The target is the ribosomal silencing factor RsfS from a Planctomycetota bacterium.

Target sequence: MCQCYCCHSSSNSTSKFRLKATNNKENARALALGLAHEAFRLKGENIRALDVSDFLYITDYFVIITAQSMRQTKAIAEALQITAKELTSSKGVIEGKASSSWLLADFGSVVVHVLTEESREFYDLDVLWDDAEELQLPDAE

Starting minibinder: QSEEEERERRKRLKKIRLLIILQRRRKLFERRVRELRASGAPVSEIIEAAEKFMAFKKKMIDEYNAL

Computed backbone of the complex, before any changes:
Amino acid sequence: MCQCYCCHSSSNSTSKFRLKATNNKENARALALGLAHEAFRLKGENIRALDVSDFLYITDYFVIITAQSMRQTKAIAEALQITAKELTSSKGVIEGKASSSWLLADFGSVVVHVLTEESREFYDLDVLWDDAEELQLPDAE
Amino acid sequence: QSEEEERERRKRLKKIRLLIILQRRRKLFERRVRELRASGAPVSEIIEAAEKFMAFKKKMIDEYNAL
């Protein structure tokens, strides 16, 4: 009986793919938590991860991060691309100008919002998703 | 492919941004109507605010659908 992922038999690979497919939501959750953790390490503030899959079929999770300046929005978003590539082999896509007060990063099952405090308050993102389940961050303050 | 996938992902992000902007503008409009009613403003001011919001909404929906 072989349970090893390094087996080269095609019959064993099919069974493992089905199990990974049934855990897509858990993979998305792990990605959201990993990106939130890295944002905290980068001195992002007020970091929240929200399960939006019941409200937006476009993605599963939002990660919302307050940056201290418009320049920090870009720095955080670019560093998260590196982390996403390490976790998923895809660096994702950033939308928004380099000096923007609101950048979005698409990592597929997770969309990250990096905003200055003023923009986060103005767009009221925390209240728009108040009914969404919030993930507990291991290193959240 | 990588370029086509990146293009589709940027469209997706622009759609998410438009939806959030529209939702925020709707909340501001609703607040404006409540303020106008509380101050006893003429109905014509409420109608003008609604017309401005509906024009903005149409513009956002058209941009969304063009992506």

All structures and binding effects here are predicted by computation, not measured in a laboratory.

## Trial 1: Position 17

We put histidine in place of Arg17, on the binder's first helix. The arginine forms a salt bridge with target Glu95, lies against Trp102 and hydrogen-bonds to both backbones. The predicted interaction suffers badly compared with the reference, our best design so far and at present the starting one. No reliable binding mode emerges. Histidine, short and mostly neutral, probably cannot replace that network.

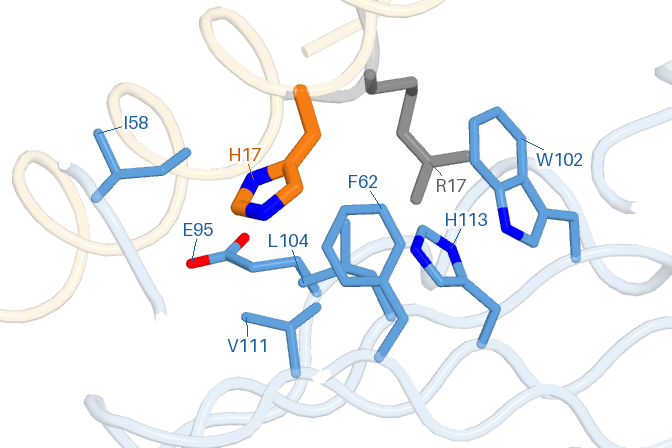
Histidine (orange) in place of Arg17 (gray), with target residues in blue, including Glu95, Trp102 and Leu104. Here and below, any dashes link polar atoms that lie close in one sampled model; the discussion ignores those that don't recur across predictions.

## Trial 2: Position 12

Next comes phenylalanine in place of Arg12, which pairs with target Asp106, rests on Ile58 and hydrogen-bonds to the backbones of Ile58 and Gly108. This binder is expected to grip far more loosely than the reference, and its placement is uncertain. A phenyl ring offers neither the charge nor the hydrogen-bond donors these loops seem to need.

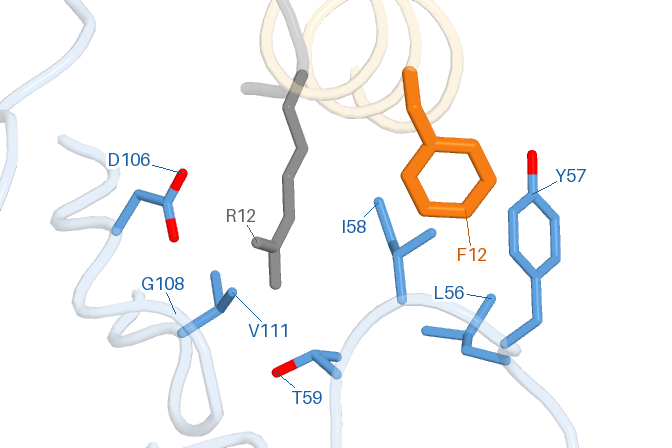
Phenylalanine in place of Arg12, near target Ile58, Asp106 and Gly108.

## Trial 3: Position 20

Here we have tyrosine in place of Ile20, which sits against target Trp102 and Leu125. The variant seems, by prediction, to bind much less strongly than the reference. It finds no dependable position, perhaps because the large ring crowds this hydrophobic patch.

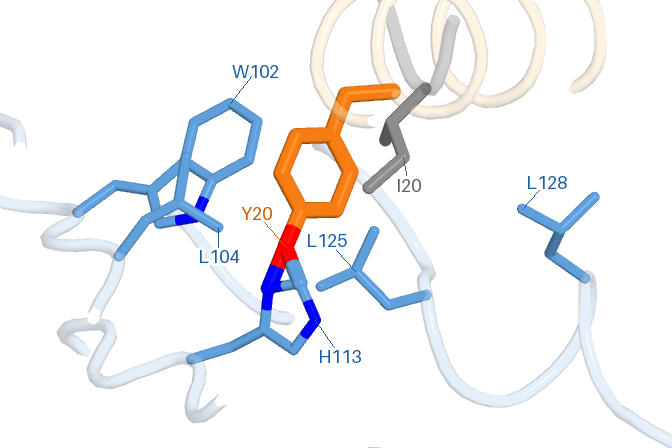
Tyrosine in place of Ile20, near target Trp102, Leu125 and Leu128.

## Trial 4: Position 12

Now take histidine in place of Arg12, the partner of target Asp106, Ile58 and Gly108. With this change, the binder is predicted to bind less strongly, with no trustworthy pose. Histidine can donate a hydrogen bond, but likely lacks the reach and steady charge to engage all three.

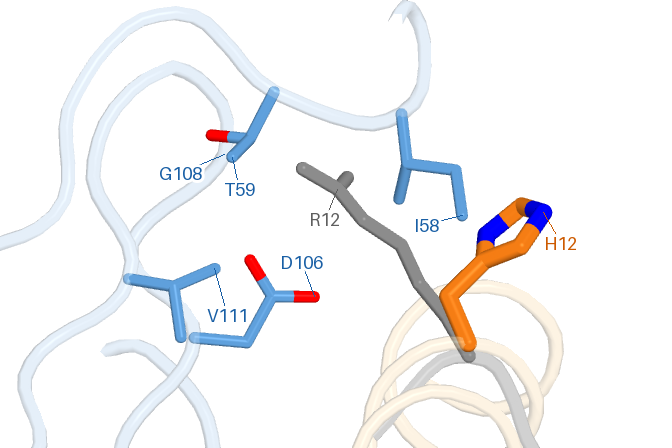
Histidine in place of Arg12, overlaid on the earlier design's pose near target Ile58, Asp106 and Gly108.

## Trial 5: Positions 6 and 28

This trial combines serine in place of Glu6, which touches target Val93, with phenylalanine in place of Leu28, which only grazes Phe122. The modelled interaction suffers, and the docking is uncertain. These modest edge contacts do not explain the loss, and neither change can be singled out.

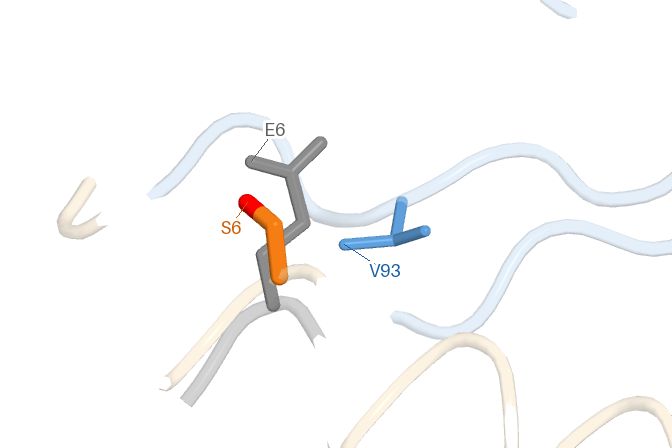
Serine in place of Glu6, beside target Val93.

## Trial 6: Position 17

We try lysine in place of Arg17, the residue linking target Glu95 and Trp102. The predicted grip is looser than that of the reference, with no convincing arrangement on the target. Lysine keeps the charge, so arginine's flat guanidinium group, which can make several hydrogen bonds at once, probably matters too.

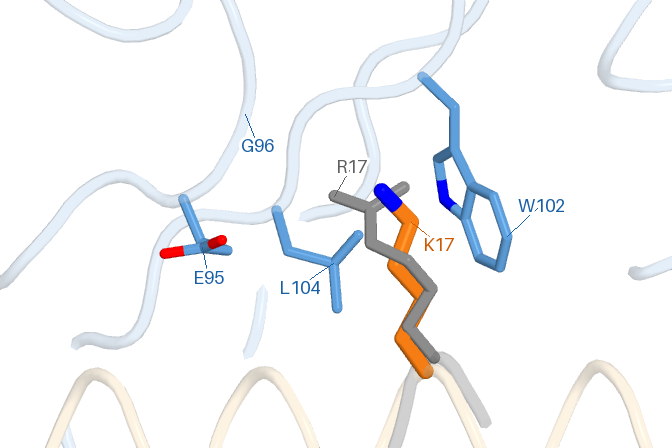
Lysine in place of Arg17, near target Glu95 and Trp102.

## Trial 7: Position 21

The change is leucine in place of Ile21, which contacts target Trp102 and Tyr123. In the computation, this variant appears to bind more strongly, and it becomes the reference.

Leu21 itself keeps only Tyr123. Elsewhere, binder Leu19 gains target Leu56, Ile20 gains Phe62, and Gln23 hydrogen-bonds to the Leu128 backbone. In exchange, binder Leu13 loses Val111, Lys14 eases off Glu95, and Arg17 loses its bond to the Glu95 backbone. Moving the side chain's branch outward may let the helix settle differently, and leucine also favors helices more than isoleucine does.

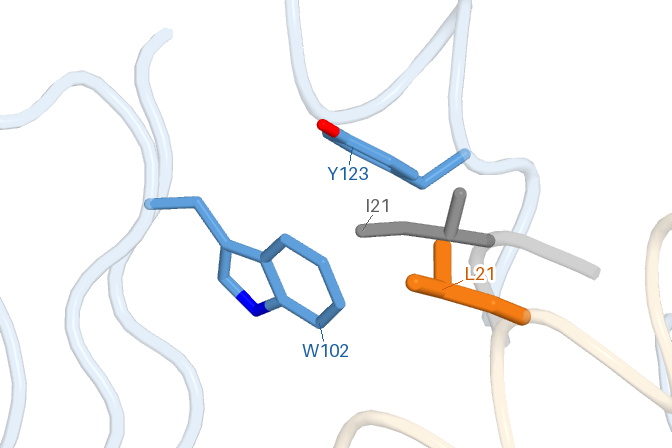
Leucine in place of Ile21, beside target Trp102 and Tyr123.

## Trial 8: Positions 17 and 21

We pair valine in place of Arg17 with methionine in place of Leu21. The arginine holds target Glu95 and Trp102, and the leucine rests on Tyr123. So changed, the binder is expected to bind far less strongly, and cannot be placed with confidence. Losing the arginine is the likely cause, given the earlier trials there, though methionine's part is not isolated.

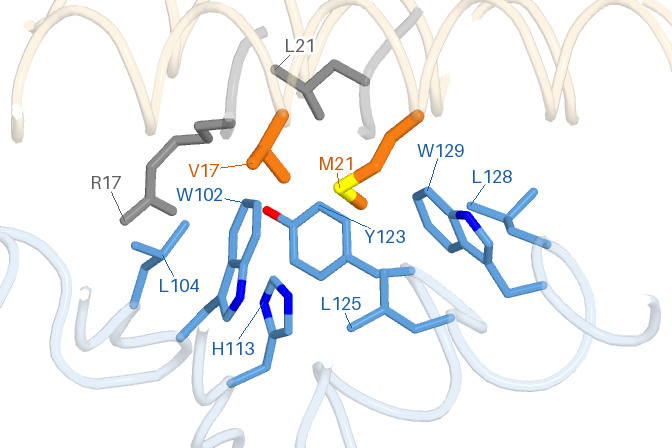
Valine in place of Arg17 and methionine in place of Leu21, near target Trp102, Leu104 and Tyr123.

## Trial 9: Positions 10 and 12

This variant has asparagine in place of Arg10 and leucine in place of Arg12. Arg10 brushes target Val93 and Ile94, while Arg12 binds Asp106 and the Ile58 and Gly108 backbones. The computed interaction suffers greatly, leaving no reliable pose. Leucine can make none of Arg12's polar contacts, which may be enough to explain it, but asparagine could contribute.

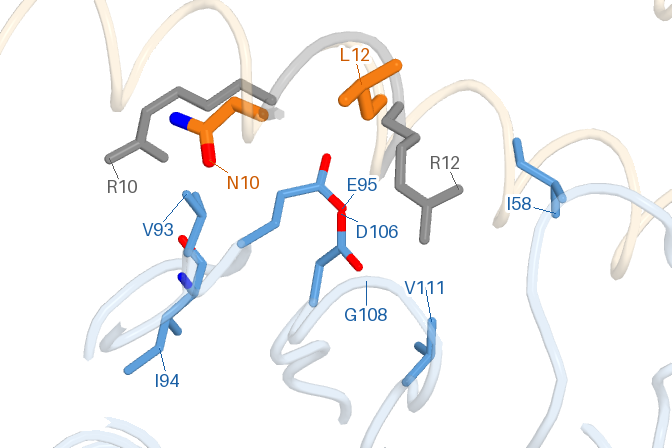
Asparagine in place of Arg10 and leucine in place of Arg12, overlaid on the earlier design's pose near target Ile58, Val93 and Asp106.

## Trial 10: Position 14

Consider arginine in place of Lys14, which makes only glancing contact with target Glu95. The binder is predicted to grip about as tightly as the reference, so we keep lysine. Arg14 finds no lasting partner, suggesting that one positive side chain serves as well as another at this margin.

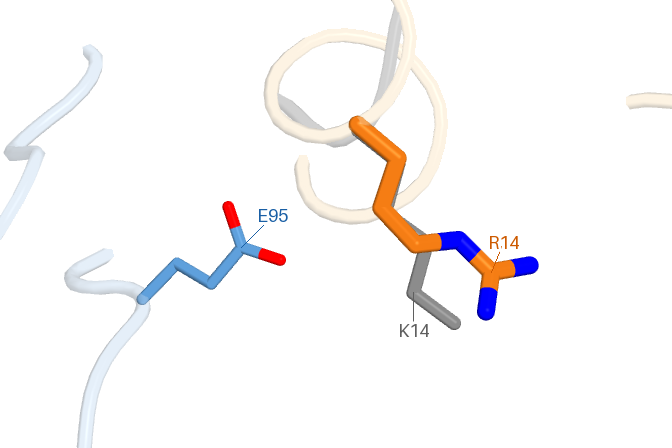
Arginine in place of Lys14, near target Glu95.

## Trial 11: Position 13

We put valine in place of Leu13, which lies on the target's sheet against Val93, Glu95, Leu104 and Asp106. This variant is modelled as binding more strongly, and it becomes the reference.

Val13 keeps all four contacts, and binder Arg17 recovers its hydrogen bond to the Glu95 backbone. The shorter side chain may let the helix lie closer to the strands while still covering their hydrophobic surface.

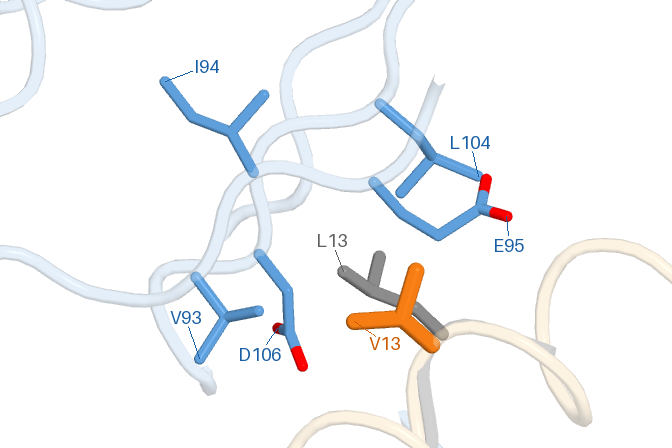
Valine in place of Leu13, against target Val93, Glu95, Leu104 and Asp106.

## Trial 12: Positions 9 and 20

Here glutamine in place of Arg9 accompanies valine in place of Ile20. Arg9 touches target Val93, and Ile20 contacts Phe62 and Trp102. With both changes, the binder is expected to bind more strongly, and we carry both into the reference.

Gln9 keeps Val93 and hydrogen-bonds to both the side chain and backbone of Asp106, as an amide is well suited to do. Val20 keeps its partners and adds Leu125. Binder Ile16 also gains Phe62, Lys14 settles against Glu95, and Arg17 bonds to the Trp102 backbone. A snugger fit at position 20 would agree with the tyrosine result, but the credit cannot be divided between the changes.

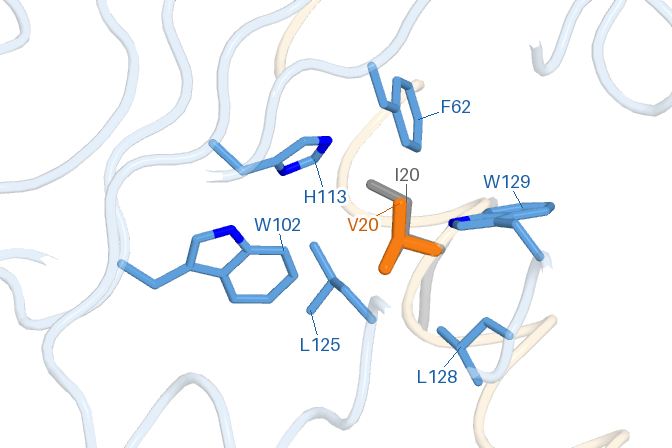
Valine in place of Ile20, near target Phe62, Trp102 and Leu125.

## Trial 13: Position 24

Next is methionine in place of Arg24, which lies along target Phe122, Tyr123 and Leu128 and hydrogen-bonds to the Phe122 backbone. The predicted interaction suffers. Met24 keeps all three packing partners, and binder Gln9 picks up target Gly92, but the hydrogen bond is gone. Arginine's polar tip therefore seems to contribute something that packing alone does not.

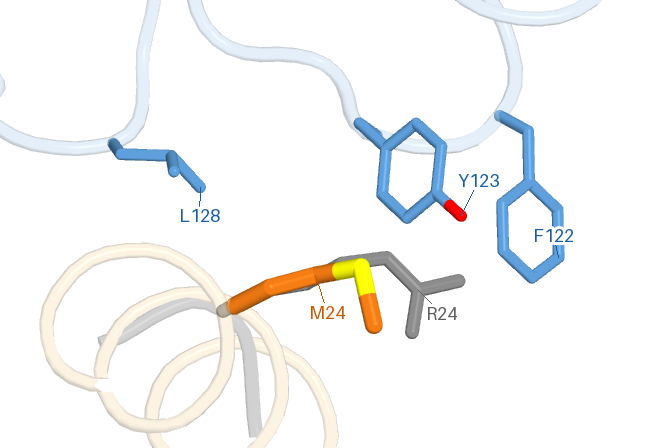
Methionine in place of Arg24, beside target Phe122, Tyr123 and Leu128.

## Trial 14: Positions 14 and 17

We combine glutamate in place of Lys14 with glutamine in place of Arg17. Both original residues contact target Glu95, and the arginine also engages Trp102 and Leu104. The computed grip is much looser than that of the reference.

Glu14 has no stable partner. Gln17 touches target Lys97, Trp102 and Leu104, but without the salt bridge or backbone hydrogen bonds. Binder Gln9, Val13 and Leu21 lose packing against Asp106, Val93 and Trp102, respectively. Removing the arginine probably does much of the harm, and an acid near Glu95 may add repulsion.

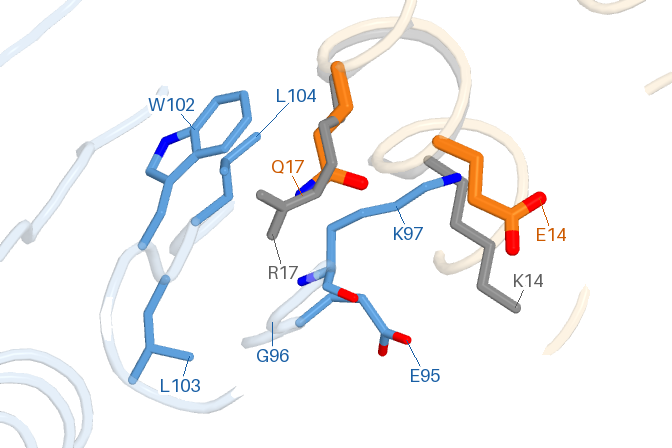
Glutamate in place of Lys14 and glutamine in place of Arg17, near target Glu95, Lys97 and Trp102.

## Trial 15: Position 61

On the binder's second helix, we try glutamate in place of Ile61, which has no persistent target contact. The variant is predicted to bind about as strongly as the reference, which stands. Glu61 also stays clear of the target, presumably why the added charge matters little.

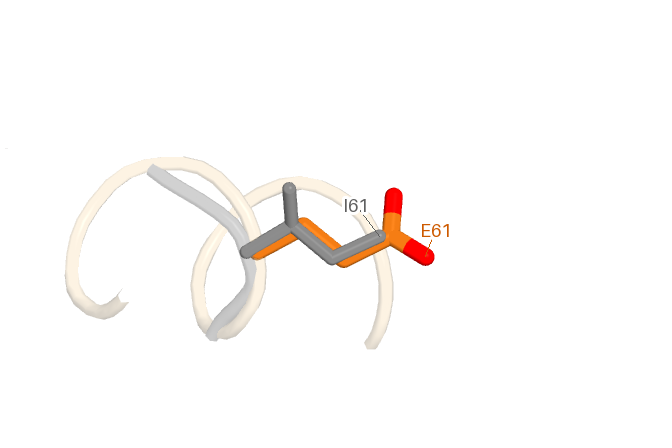
Glutamate in place of Ile61, with no target residue close enough to draw.

## Trial 16: Position 49

The change is leucine in place of Ala49, a second-helix residue that does not steadily touch the target. The binder is expected to bind about as strongly as before, and we keep alanine. The larger side chain gains no contact, probably being too far from the interface.

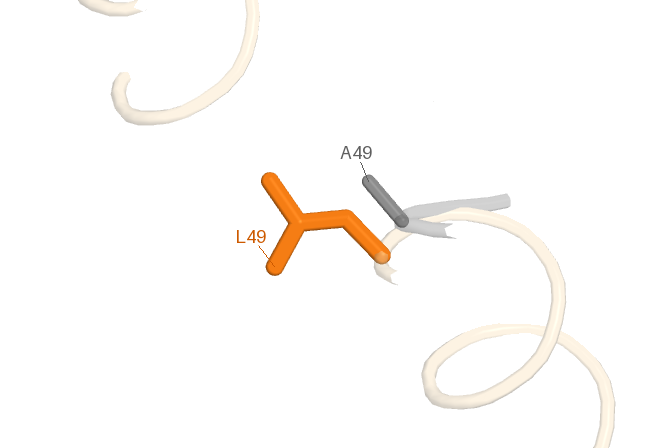
Leucine in place of Ala49, with no target residue close enough to draw.

## What the predictions favor

The best design is the one from trial 12, carrying Gln9, Val13, Val20 and Leu21. It is predicted to bind far better than the starting design, with a confidently modelled interface.

Final sequence: QSEEEEREQRKRVKKIRLLVLLQRRRKLFERRVRELRASGAPVSEIIEAAEKFMAFKKKMIDEYNAL

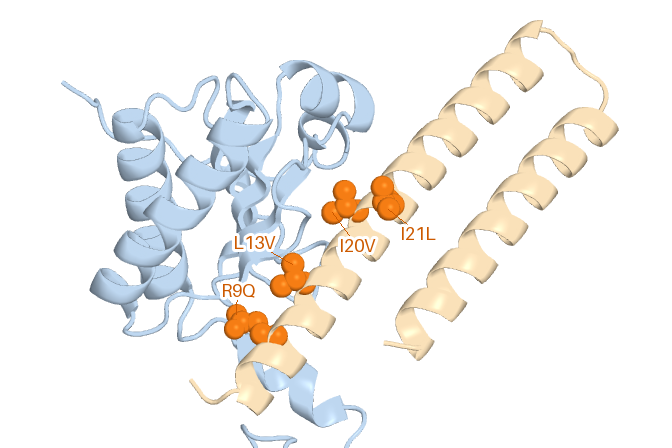
The final complex, with the target pale blue, the binder pale orange and the side chains that differ from the start as orange spheres.

The predictions favor one binder helix laid across the target's sheet and neighboring loops, anchored by arginines. Arg12 serves target Asp106 and the Ile58 and Gly108 backbones, Arg17 serves Glu95 and Trp102, and Arg24 serves the Phe122 backbone.

Between these anchors, compact aliphatic side chains are preferred: Val13 over target Val93 and Leu104, Val20 against Phe62, Trp102 and Leu125, and Leu21 against Trp102 and Tyr123. Gln9 adds hydrogen bonds to Asp106, though it and Val20 are only tested together. Binder Ile16, Leu19, Gln23 and Lys27, never varied, extend the interface, the last pairing with target Asp130.

The predictions argue against replacing the anchoring arginines, even with lysine at position 17, and against a bulky ring at position 20. They show little to gain from arginine at position 14 or from the two second-helix changes tried.